Design review of a minibinder against a stress response protein-like protein

An arginine ends the target chain, just past an exposed β-strand that a binder can pair with. A helix and a loop bearing hydrophobic side chains lie alongside. The target is a stress response protein-like protein, possibly a single domain of it, and the binder has 65 residues.

Target sequence: MKVLLGIGGSDDSIRALEKTVERAANAGDDLTVAIVDNPAVERSHEDIESKVEEVLDERGVDAAVRHLDGDPGSALVDLAENEGFEQLVLGGGETSPMGKIQIGNIAEFVLLNSHVTVTLVR

Starting binder: SPDEISVKGISREELDDYFARIMAVLRRGGGPEAAREIAAIYREMPEALWPLVDRKVDEAERRAQ

A model of the two together, with the target as the first chain:
Amino acid sequence: MKVLLGIGGSDDSIRALEKTVERAANAGDDLTVAIVDNPAVERSHEDIESKVEEVLDERGVDAAVRHLDGDPGSALVDLAENEGFEQLVLGGGETSPMGKIQIGNIAEFVLLNSHVTVTLVR
Amino acid sequence: SPDEISVKGISREELDDYFARIMAVLRRGGGPEAAREIAAIYREMPEALWPLVDRKVDEAERRAQ
């Protein structure tokens, strides 16, 4: 499967990275990791990329790594659709202590605007 | 995987219809009967719509205050 993973460096996105790389290793997915801006996160793209490379090496997965500029939701949807990805993966969707499913602004935009299958990894 | 929510092709009309049905129940009043009706609406809809509907309901409730 041709899979795009979007990460902004939050703990949710790092969990999604680990799970998605595991899936790619087991299923032989064609994985691309796209690093996007997330104003709620103080990690640099360089630090995020170093973490991505560490996870890929640990599992023996060869994946393309991209850095996206501009509006993260729009950039992810455009990349997924223009380059023929079958799945767009994001972190999030955890249930709060109050029982509500929680999503961020990037995930909301992507869910509402993507024609490609979107998967939230909790 | 139980830790994933997947969706393909969200219908904005479908989302808006479920949201409108929930708001209609809330406008008629609260209580256990309204809660049962709302739970039934959630069981009808695809799970992928849950986070989007939750967000719209939360926003509507904040505006009512």
């Amino acid at each position: 499967m041709k899979v795009l993973l979007g990460i902004g460096g939050s703990d949710d996105s790092i969990r999604a990275l680990e799970k998605t790389v595991e899936r790619a290793a087991n299923a032989g997915d064609d994985l691309t990791v796209a690093i996007v801006d997330n104003p709620a996160v103080e990690r640099s793209h360089e630090d995020i990329e170093s973490k991505v490379e560490e996870v890929l090496d640990e599992r023996g997965v060869d994946a393309a790594v991209r850095h996206l500029d501009g509006d993260p939701g729009s950039a992810l949807v455009d990349l997924a659709e223009n380059e023929g990805f079958e799945q767009l993966v994001l972190g999030g969707g955890e249930t709060s202590p109050m029982g509500k499913i929680q999503i961020g602004n990037i995930a909301e935009f992507v869910l509402l605007n993507s024609h490609v299958t979107v998967t939230l990894v909790r | 995987s139980p830790d994933e929510i997947s969706v393909k092709g969200i219908s904005r009309e479908e989302l808006d219809d479920y949201f409108a049905r929930i708001m209609a129940v809330l406008r008629r009043g609260g209580g256990p009967e309204a809660a049962r009706e709302i739970a039934a609406i959630y069981r009808e809809m695809p799970e992928a719509l849950w986070p989007l509907v939750d967000r719209k309901v939360d926003e509507a409730e904040r505006r009512a205050q």

Every structure and binding outcome here comes from prediction, and none has been measured. At the start, binder residues Asp3, Ile5 and Val7 pair through their backbones with target Arg122, Leu120 and Val118. The binder's second helix lies against target Ile101, Ile103, Glu108, Leu111 and Leu112. All substitutions are in the binder, and each mutant is built from and compared with the best design so far.

Mutant 1. D54E lengthens an aspartate in the second helix that rests against target Lys100 and hydrogen bonds to the backbone of Ile101. The mutant ranks worse and cannot be placed reliably on the target. In this arrangement, the extra methylene may carry the carboxylate past its backbone partner.

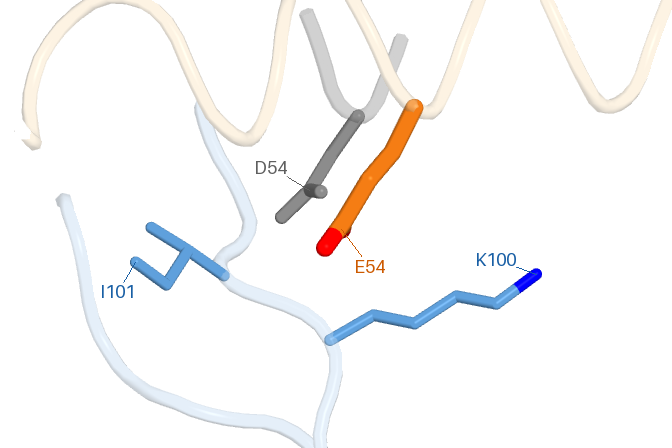
D54E is shown with target Lys100 and Ile101, with the old side chain gray, the new one orange and target residues blue, as in all close-ups. Throughout, dashed lines are the polar contacts of just the one model drawn; the description keeps to bonds found in a majority of the models.

Mutant 2. V57F enlarges a second-helix valine that has no consistent contact with the target. The substitution is predicted to be deleterious. The binding mode becomes uncertain, leaving no contacts to explain the result.

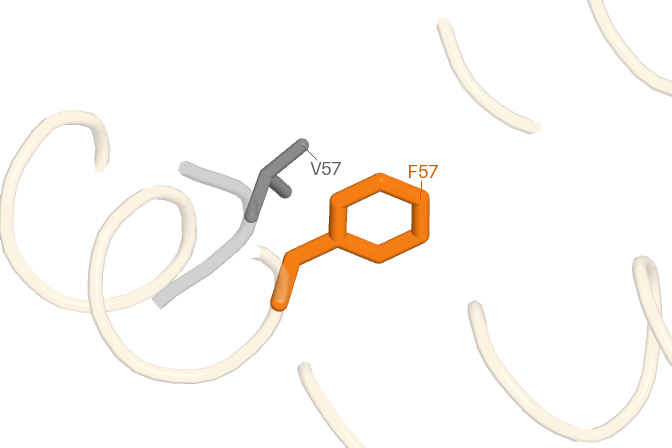
V57F is shown alone, with no target residue near enough to draw.

Mutant 3. E47Y replaces a second-helix glutamate that forms a salt bridge with target Arg122. Predicted affinity is about unchanged. Tyr47 hydrogen bonds to Arg122 and leans on Ile101, while binder Ile10 loses target Leu111. The gains and losses plausibly cancel, and Glu47 stays.

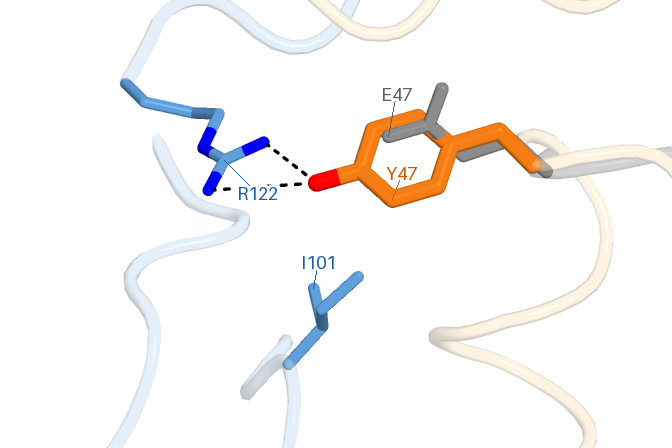
E47Y is shown with target Ile101 and Arg122.

Mutant 4. V7Y alters a strand residue whose backbone pairs with target Val118. The mutant ranks about level. Tyr7 keeps the pairing and reaches target Leu111 and Leu120, but binder Trp50 loses Ile101 and binder Leu52 loses Leu111. The ring seems to gain its contacts at the helix's expense, and it is not kept.

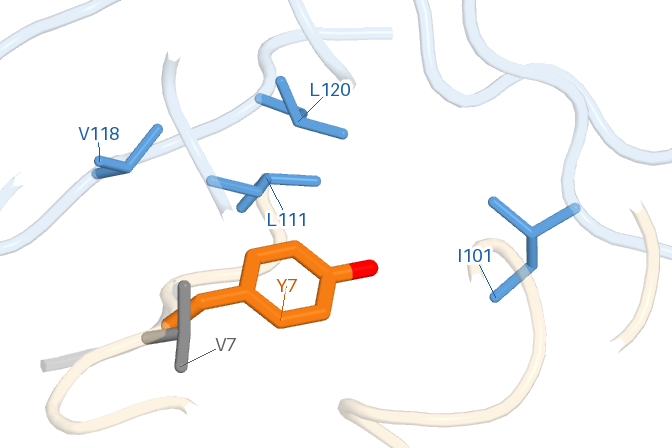
V7Y is shown with target Ile101, Leu111, Val118 and Leu120.

Mutant 5. V7T, R12L and R55Q come together. Val7 pairs with target Val118, and Arg12 in the first helix touches Leu112. Arg55 in the second helix forms a salt bridge with target Glu108 and hydrogen bonds to Asn105 and the backbone of Ile103 and Gly104. Predicted affinity falls, and no dependable complex emerges. Losing the arginine's polar network is a plausible cause, though no substitution is isolated.

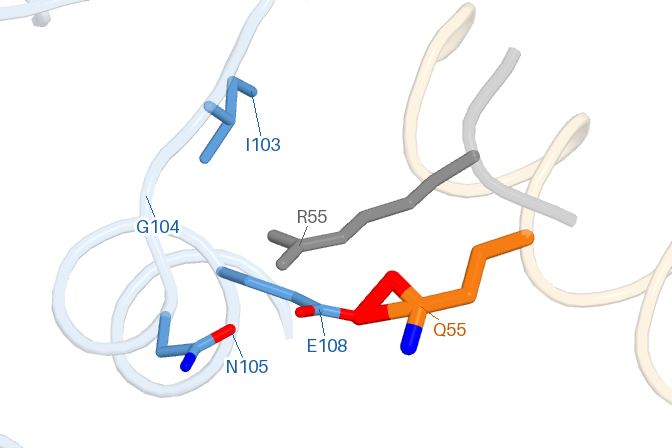
R55Q is shown with target Ile103, Gly104, Asn105 and Glu108.

Mutant 6. S6E, I10S and P51D change a strand serine that hydrogen bonds to target Thr119, a loop isoleucine against Leu111, and a second-helix proline against Ile101 and Ile103. The combination ranks worse, with its placement unresolved. Putting polar groups against hydrophobic target residues may be the cost, but the individual effects are unknown.

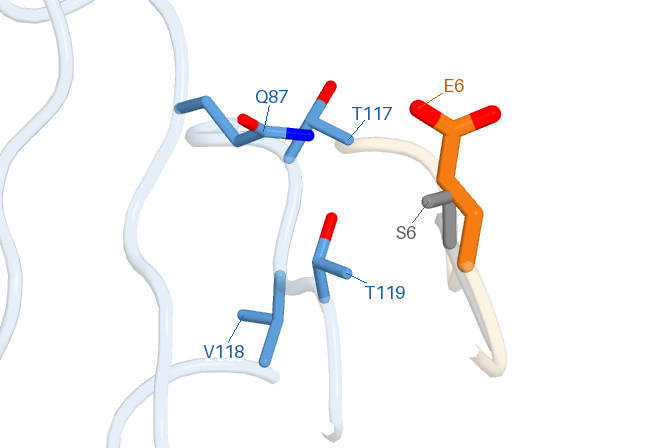
S6E is shown with target Gln87, Thr117, Val118 and Thr119.

Mutant 7. V7I adds a methylene to the valine paired with target Val118. This is predicted to be neutral. Ile7 preserves the pairing and touches Leu111, while binder Trp50 loses Ile101 and binder Leu52 loses Leu111 and Leu112. As with tyrosine, added bulk appears only to redistribute the packing, and Val7 remains.

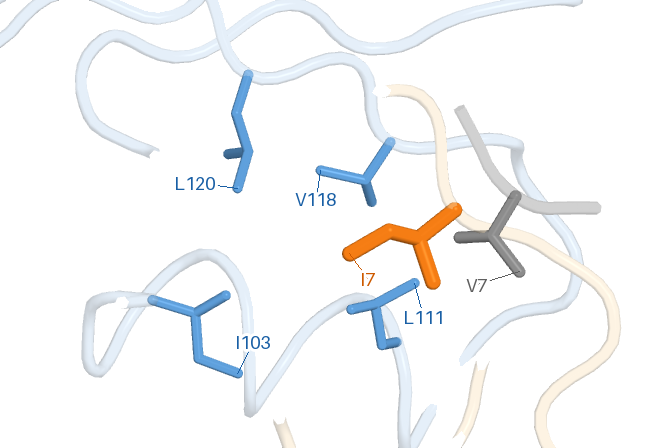
V7I is shown with target Ile103, Leu111, Val118 and Leu120.

Mutant 8. V7P puts proline at the same position opposite target Val118. The mutant ranks worse and has no well-defined binding mode. Valine, tyrosine and isoleucine all offer a backbone NH for strand pairing. Proline has none and also restricts the backbone, which probably explains the difference.

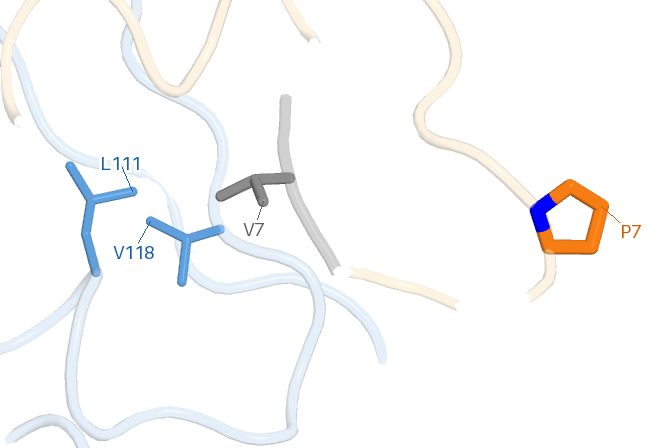
V7P is laid onto the earlier design's pose, with target Leu111 and Val118.

Mutant 9. P46R replaces a second-helix proline that makes no lasting target contact. Predicted affinity rises sharply, and this becomes the best design so far. Arg46 forms a salt bridge with target Glu108 and lies against Leu112, a pairing that suits its charged tip and aliphatic stem. The binder also shifts. Its first helix brings Arg12, Leu15 and Phe19 onto target His115, Ser114 and Asn113, respectively, while binder Ile5 and Pro51 leave Ile101 and Ile10 leaves Leu111. The gain likely reflects both the arginine and the new pose.

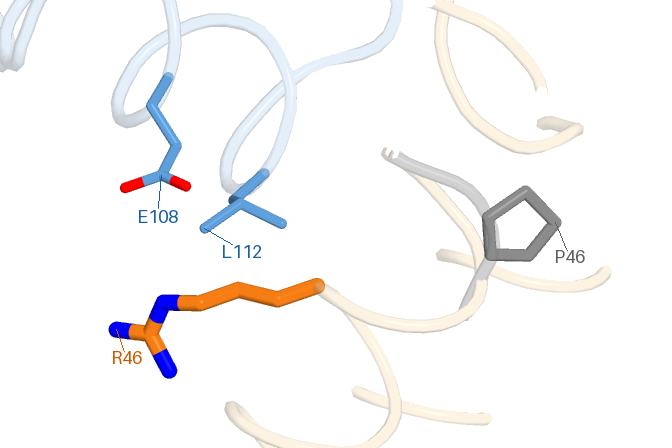
P46R is shown with target Glu108 and Leu112, with the old binder laid onto the new pose.

Mutant 10. L15N, R46N and E61D alter the leucine on target Ser114, the arginine on Glu108 and Leu112, and a second-helix glutamate that grazes Thr95 and Arg122. The mutant ranks far worse, and its position on the target is uncertain. Asparagine lacks the charge and reach of Arg46, making that substitution a likely contributor, though the others may share the cost.

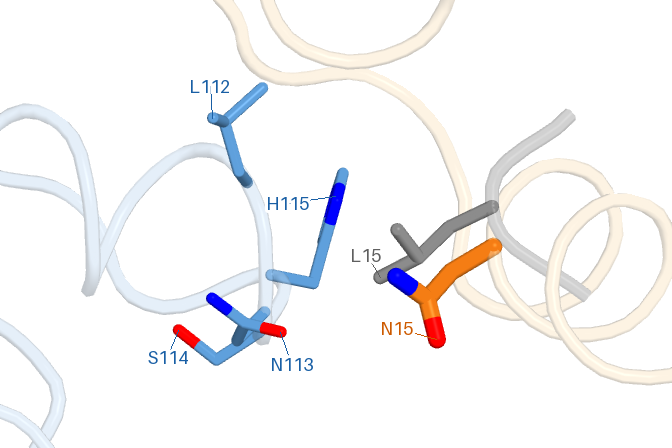
L15N is laid onto the earlier design's pose, with target Leu112, Asn113, Ser114 and His115.

Mutant 11. F19H exchanges the first-helix ring that rests on target Asn113. The ranking is essentially unchanged. His19 keeps that contact and adds a hydrogen bond to the backbone of Leu112, perhaps only offsetting the cost of desolvating a polar ring. The best design so far retains Phe19.

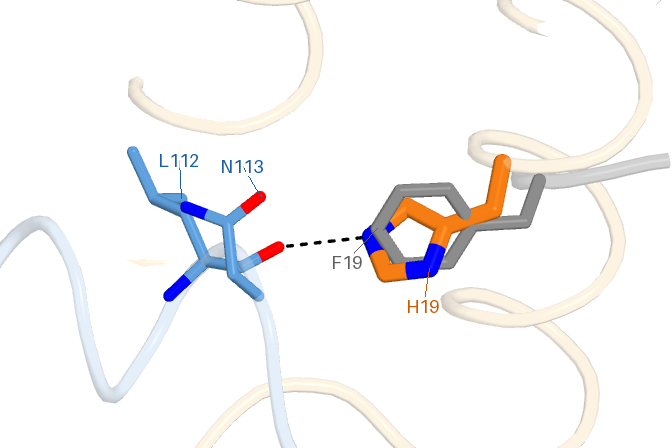
F19H is shown with target Leu112 and Asn113.

Mutant 12. K8R, F19W and R46H change a loop lysine that touches target His115 and hydrogen bonds to Thr117, the phenylalanine on Asn113, and the arginine on Glu108 and Leu112. The set is predicted to be deleterious. Arg8 only brushes the target, and Trp19 hydrogen bonds to the Leu112 backbone. His46 hydrogen bonds to Glu108 but lacks the salt bridge and the Leu112 contact. Binder Leu15 gains Leu112, while binder Tyr42 and Trp50 lose hydrogen bonds to Asn113 and Glu108. The result again fits a preference for arginine at 46 without isolating it.

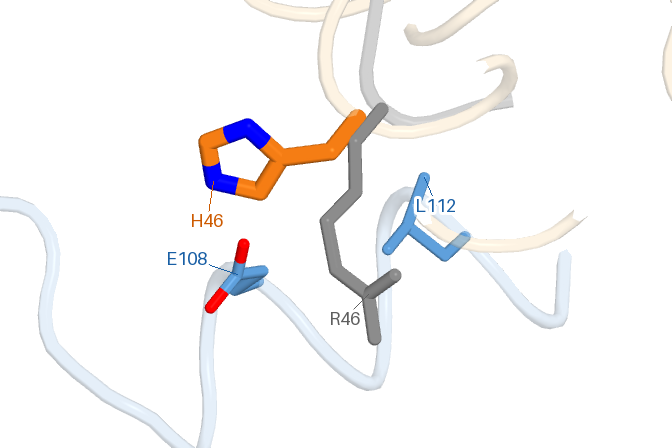
R46H is shown with target Glu108 and Leu112.

Mutant 13. F19H, D54E and V57F are combined. In the current pose, Phe19 rests on target Asn113, Asp54 scarcely reaches Ile101, and Val57 touches Ile101. The mutant ranks better, and all three substitutions carry forward. Phe57 spreads across target Gly93, Ile101, Ile103 and Leu120, Glu54 settles against Ile101, and His19 again bonds to the Leu112 backbone. Binder Trp50 loses its hydrogen bond to Glu108. D54E and V57F each ranked worse on the starting design, so the shifted pose may be what lets them fit. Filling the hydrophobic patch is an appealing explanation, but the credit belongs to the set.

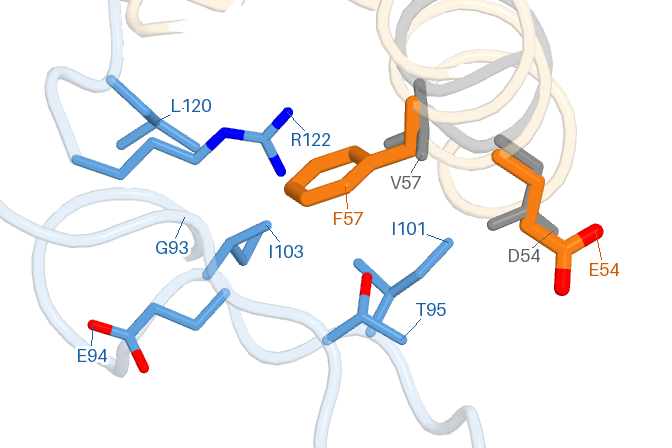
V57F and D54E are shown with target Gly93, Glu94, Thr95, Ile101, Ile103, Leu120 and Arg122.

Mutant 14. L15Q, L49V and E61D affect the leucine on target Ser114, a second-helix leucine on Leu111 and Leu112, and the glutamate now salt-bridged to Arg122. Predicted affinity falls. Gln15 hydrogen bonds to the backbone of Leu111 and Ser114, and binder His19 gains a hydrogen bond to Asn113. Val49 and Asp61 keep their partners, but binder Glu54 loses Ile101. The contacts offer no clear explanation, although the added hydrogen bonds may not repay the loss of hydrophobic bulk.

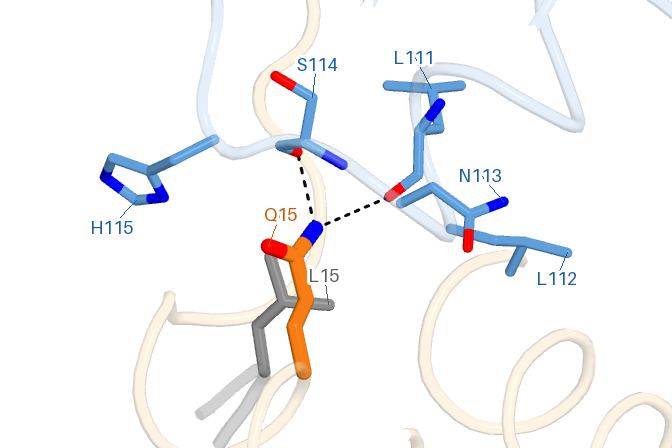
L15Q is shown with target Leu111, Leu112, Asn113, Ser114 and His115.

Mutant 15. P2K, L49Q and F57L replace a loop proline with a backbone hydrogen bond to target Arg122, the leucine on Leu111 and Leu112, and the ring covering Gly93, Ile101, Ile103 and Leu120. This mutant ranks worse. Lys2 keeps the hydrogen bond, but Gln49 only skims Leu112 and Leu57 reaches just Ile103. The binder's strand gains some packing and loses some, while its first helix loses the Ser114 contact and the bond to the Leu112 backbone. Thinner hydrophobic coverage at 49 and 57 is the likely cost, though neither is tested alone.

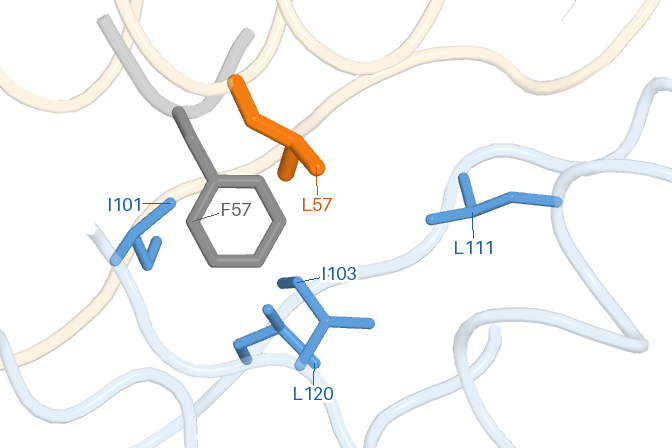
F57L is shown with target Ile101, Ile103, Leu111 and Leu120, with the old binder laid onto the new pose.

Mutant 16. S6E, now by itself, replaces the serine that hydrogen bonds to target Thr119. It is predicted to be neutral and is not kept. Glu6 lies against Thr117 instead, suggesting that the serine's hydrogen bond is replaceable in this pose.

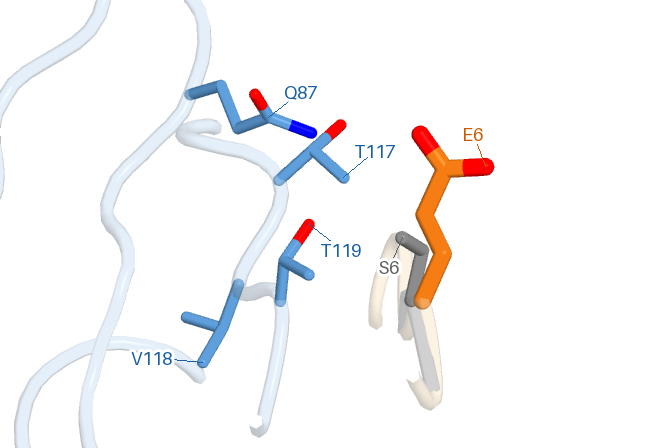
S6E is shown with target Gln87, Thr117, Val118 and Thr119.

Mutant 17. G9E adds a side chain in the loop after the binder's strand, where glycine lightly touches target Leu111. Predicted affinity falls steeply. Glu9 finds no stable partner, binder Glu4 loses Val121, and binder Arg12 gains a hydrogen bond to His115. These small changes do not account for so large an effect. The loop may need glycine's backbone freedom or lack room for a charged side chain.

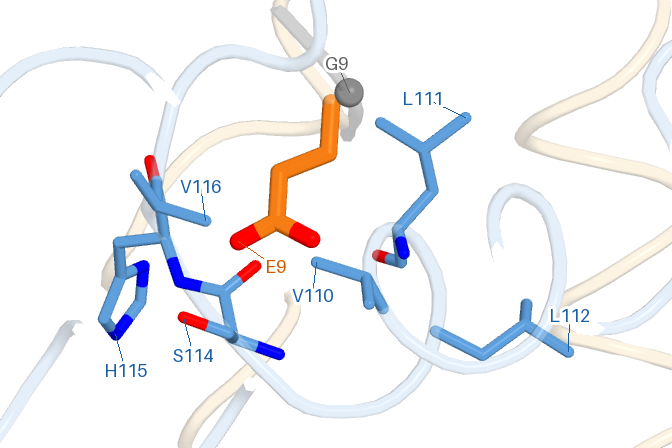
G9E is shown with target Val110, Leu111, Leu112, Ser114, His115 and Val116.

Mutant 18. E4V replaces a strand glutamate that forms a salt bridge with target Arg23 and lies over Thr119 and Val121. The mutant ranks about the same and is not kept. Val4 makes only glancing contact with Thr119, Leu120 and Val121, while binder Phe57 gains Glu94. The salt bridge may contribute little, or valine's strand propensity may compensate.

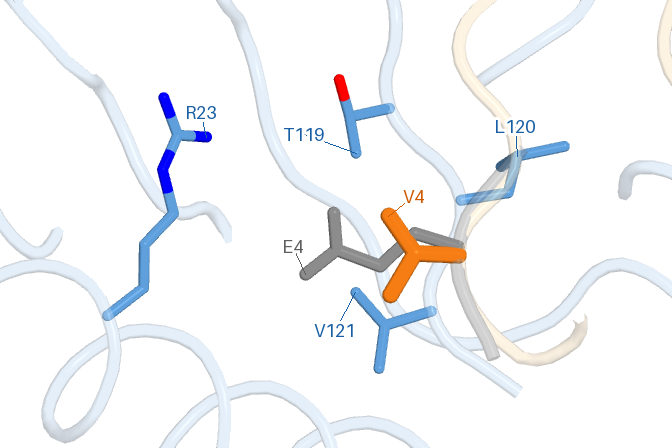
E4V is shown with target Arg23, Thr119, Leu120 and Val121.

The best design overall is mutant 13, carrying F19H, P46R, D54E and V57F. It ranks far better than the start, and its interface is predicted with confidence.

Final binder: SPDEISVKGISREELDDYHARIMAVLRRGGGPEAAREIAAIYREMREALWPLVERKFDEAERRAQ

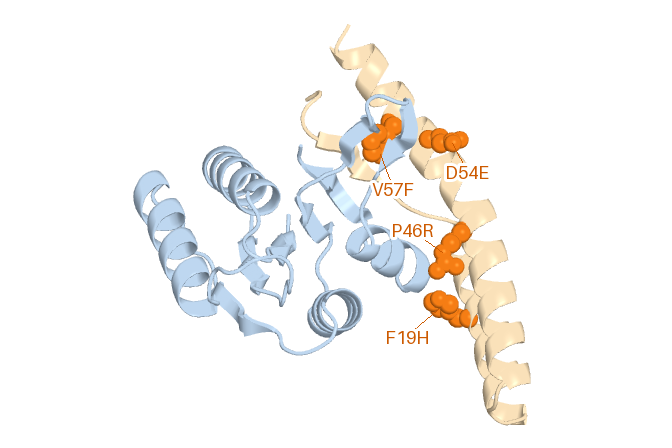
The final complex is shown with the target pale blue, the binder pale orange and the side chains that differ from the start as orange spheres.

The predictions favor a binder strand whose positions 3, 5 and 7 pair with target Arg122, Leu120 and Val118, with some latitude in the side chains at 4, 6 and 7. The clearest single gain is arginine at binder position 46, reaching target Glu108 across Leu112. Evidence from combined substitutions favors leucine at 49 against target Leu111 and Leu112, and a large aromatic at 57 over Ile101, Ile103 and Leu120, provided the pose brings it there. Binder Trp50 and Glu54 also cover Ile101, and Glu61 meets Arg122. Along target Asn113 and Ser114, the favored design has leucine at 15, with histidine or phenylalanine about equally suitable at 19.

The predictions argue against proline at binder position 7 and glutamate in place of Gly9. Less directly, they disfavor shorter side chains at 46 and smaller or more polar ones at 15, 49 and 57.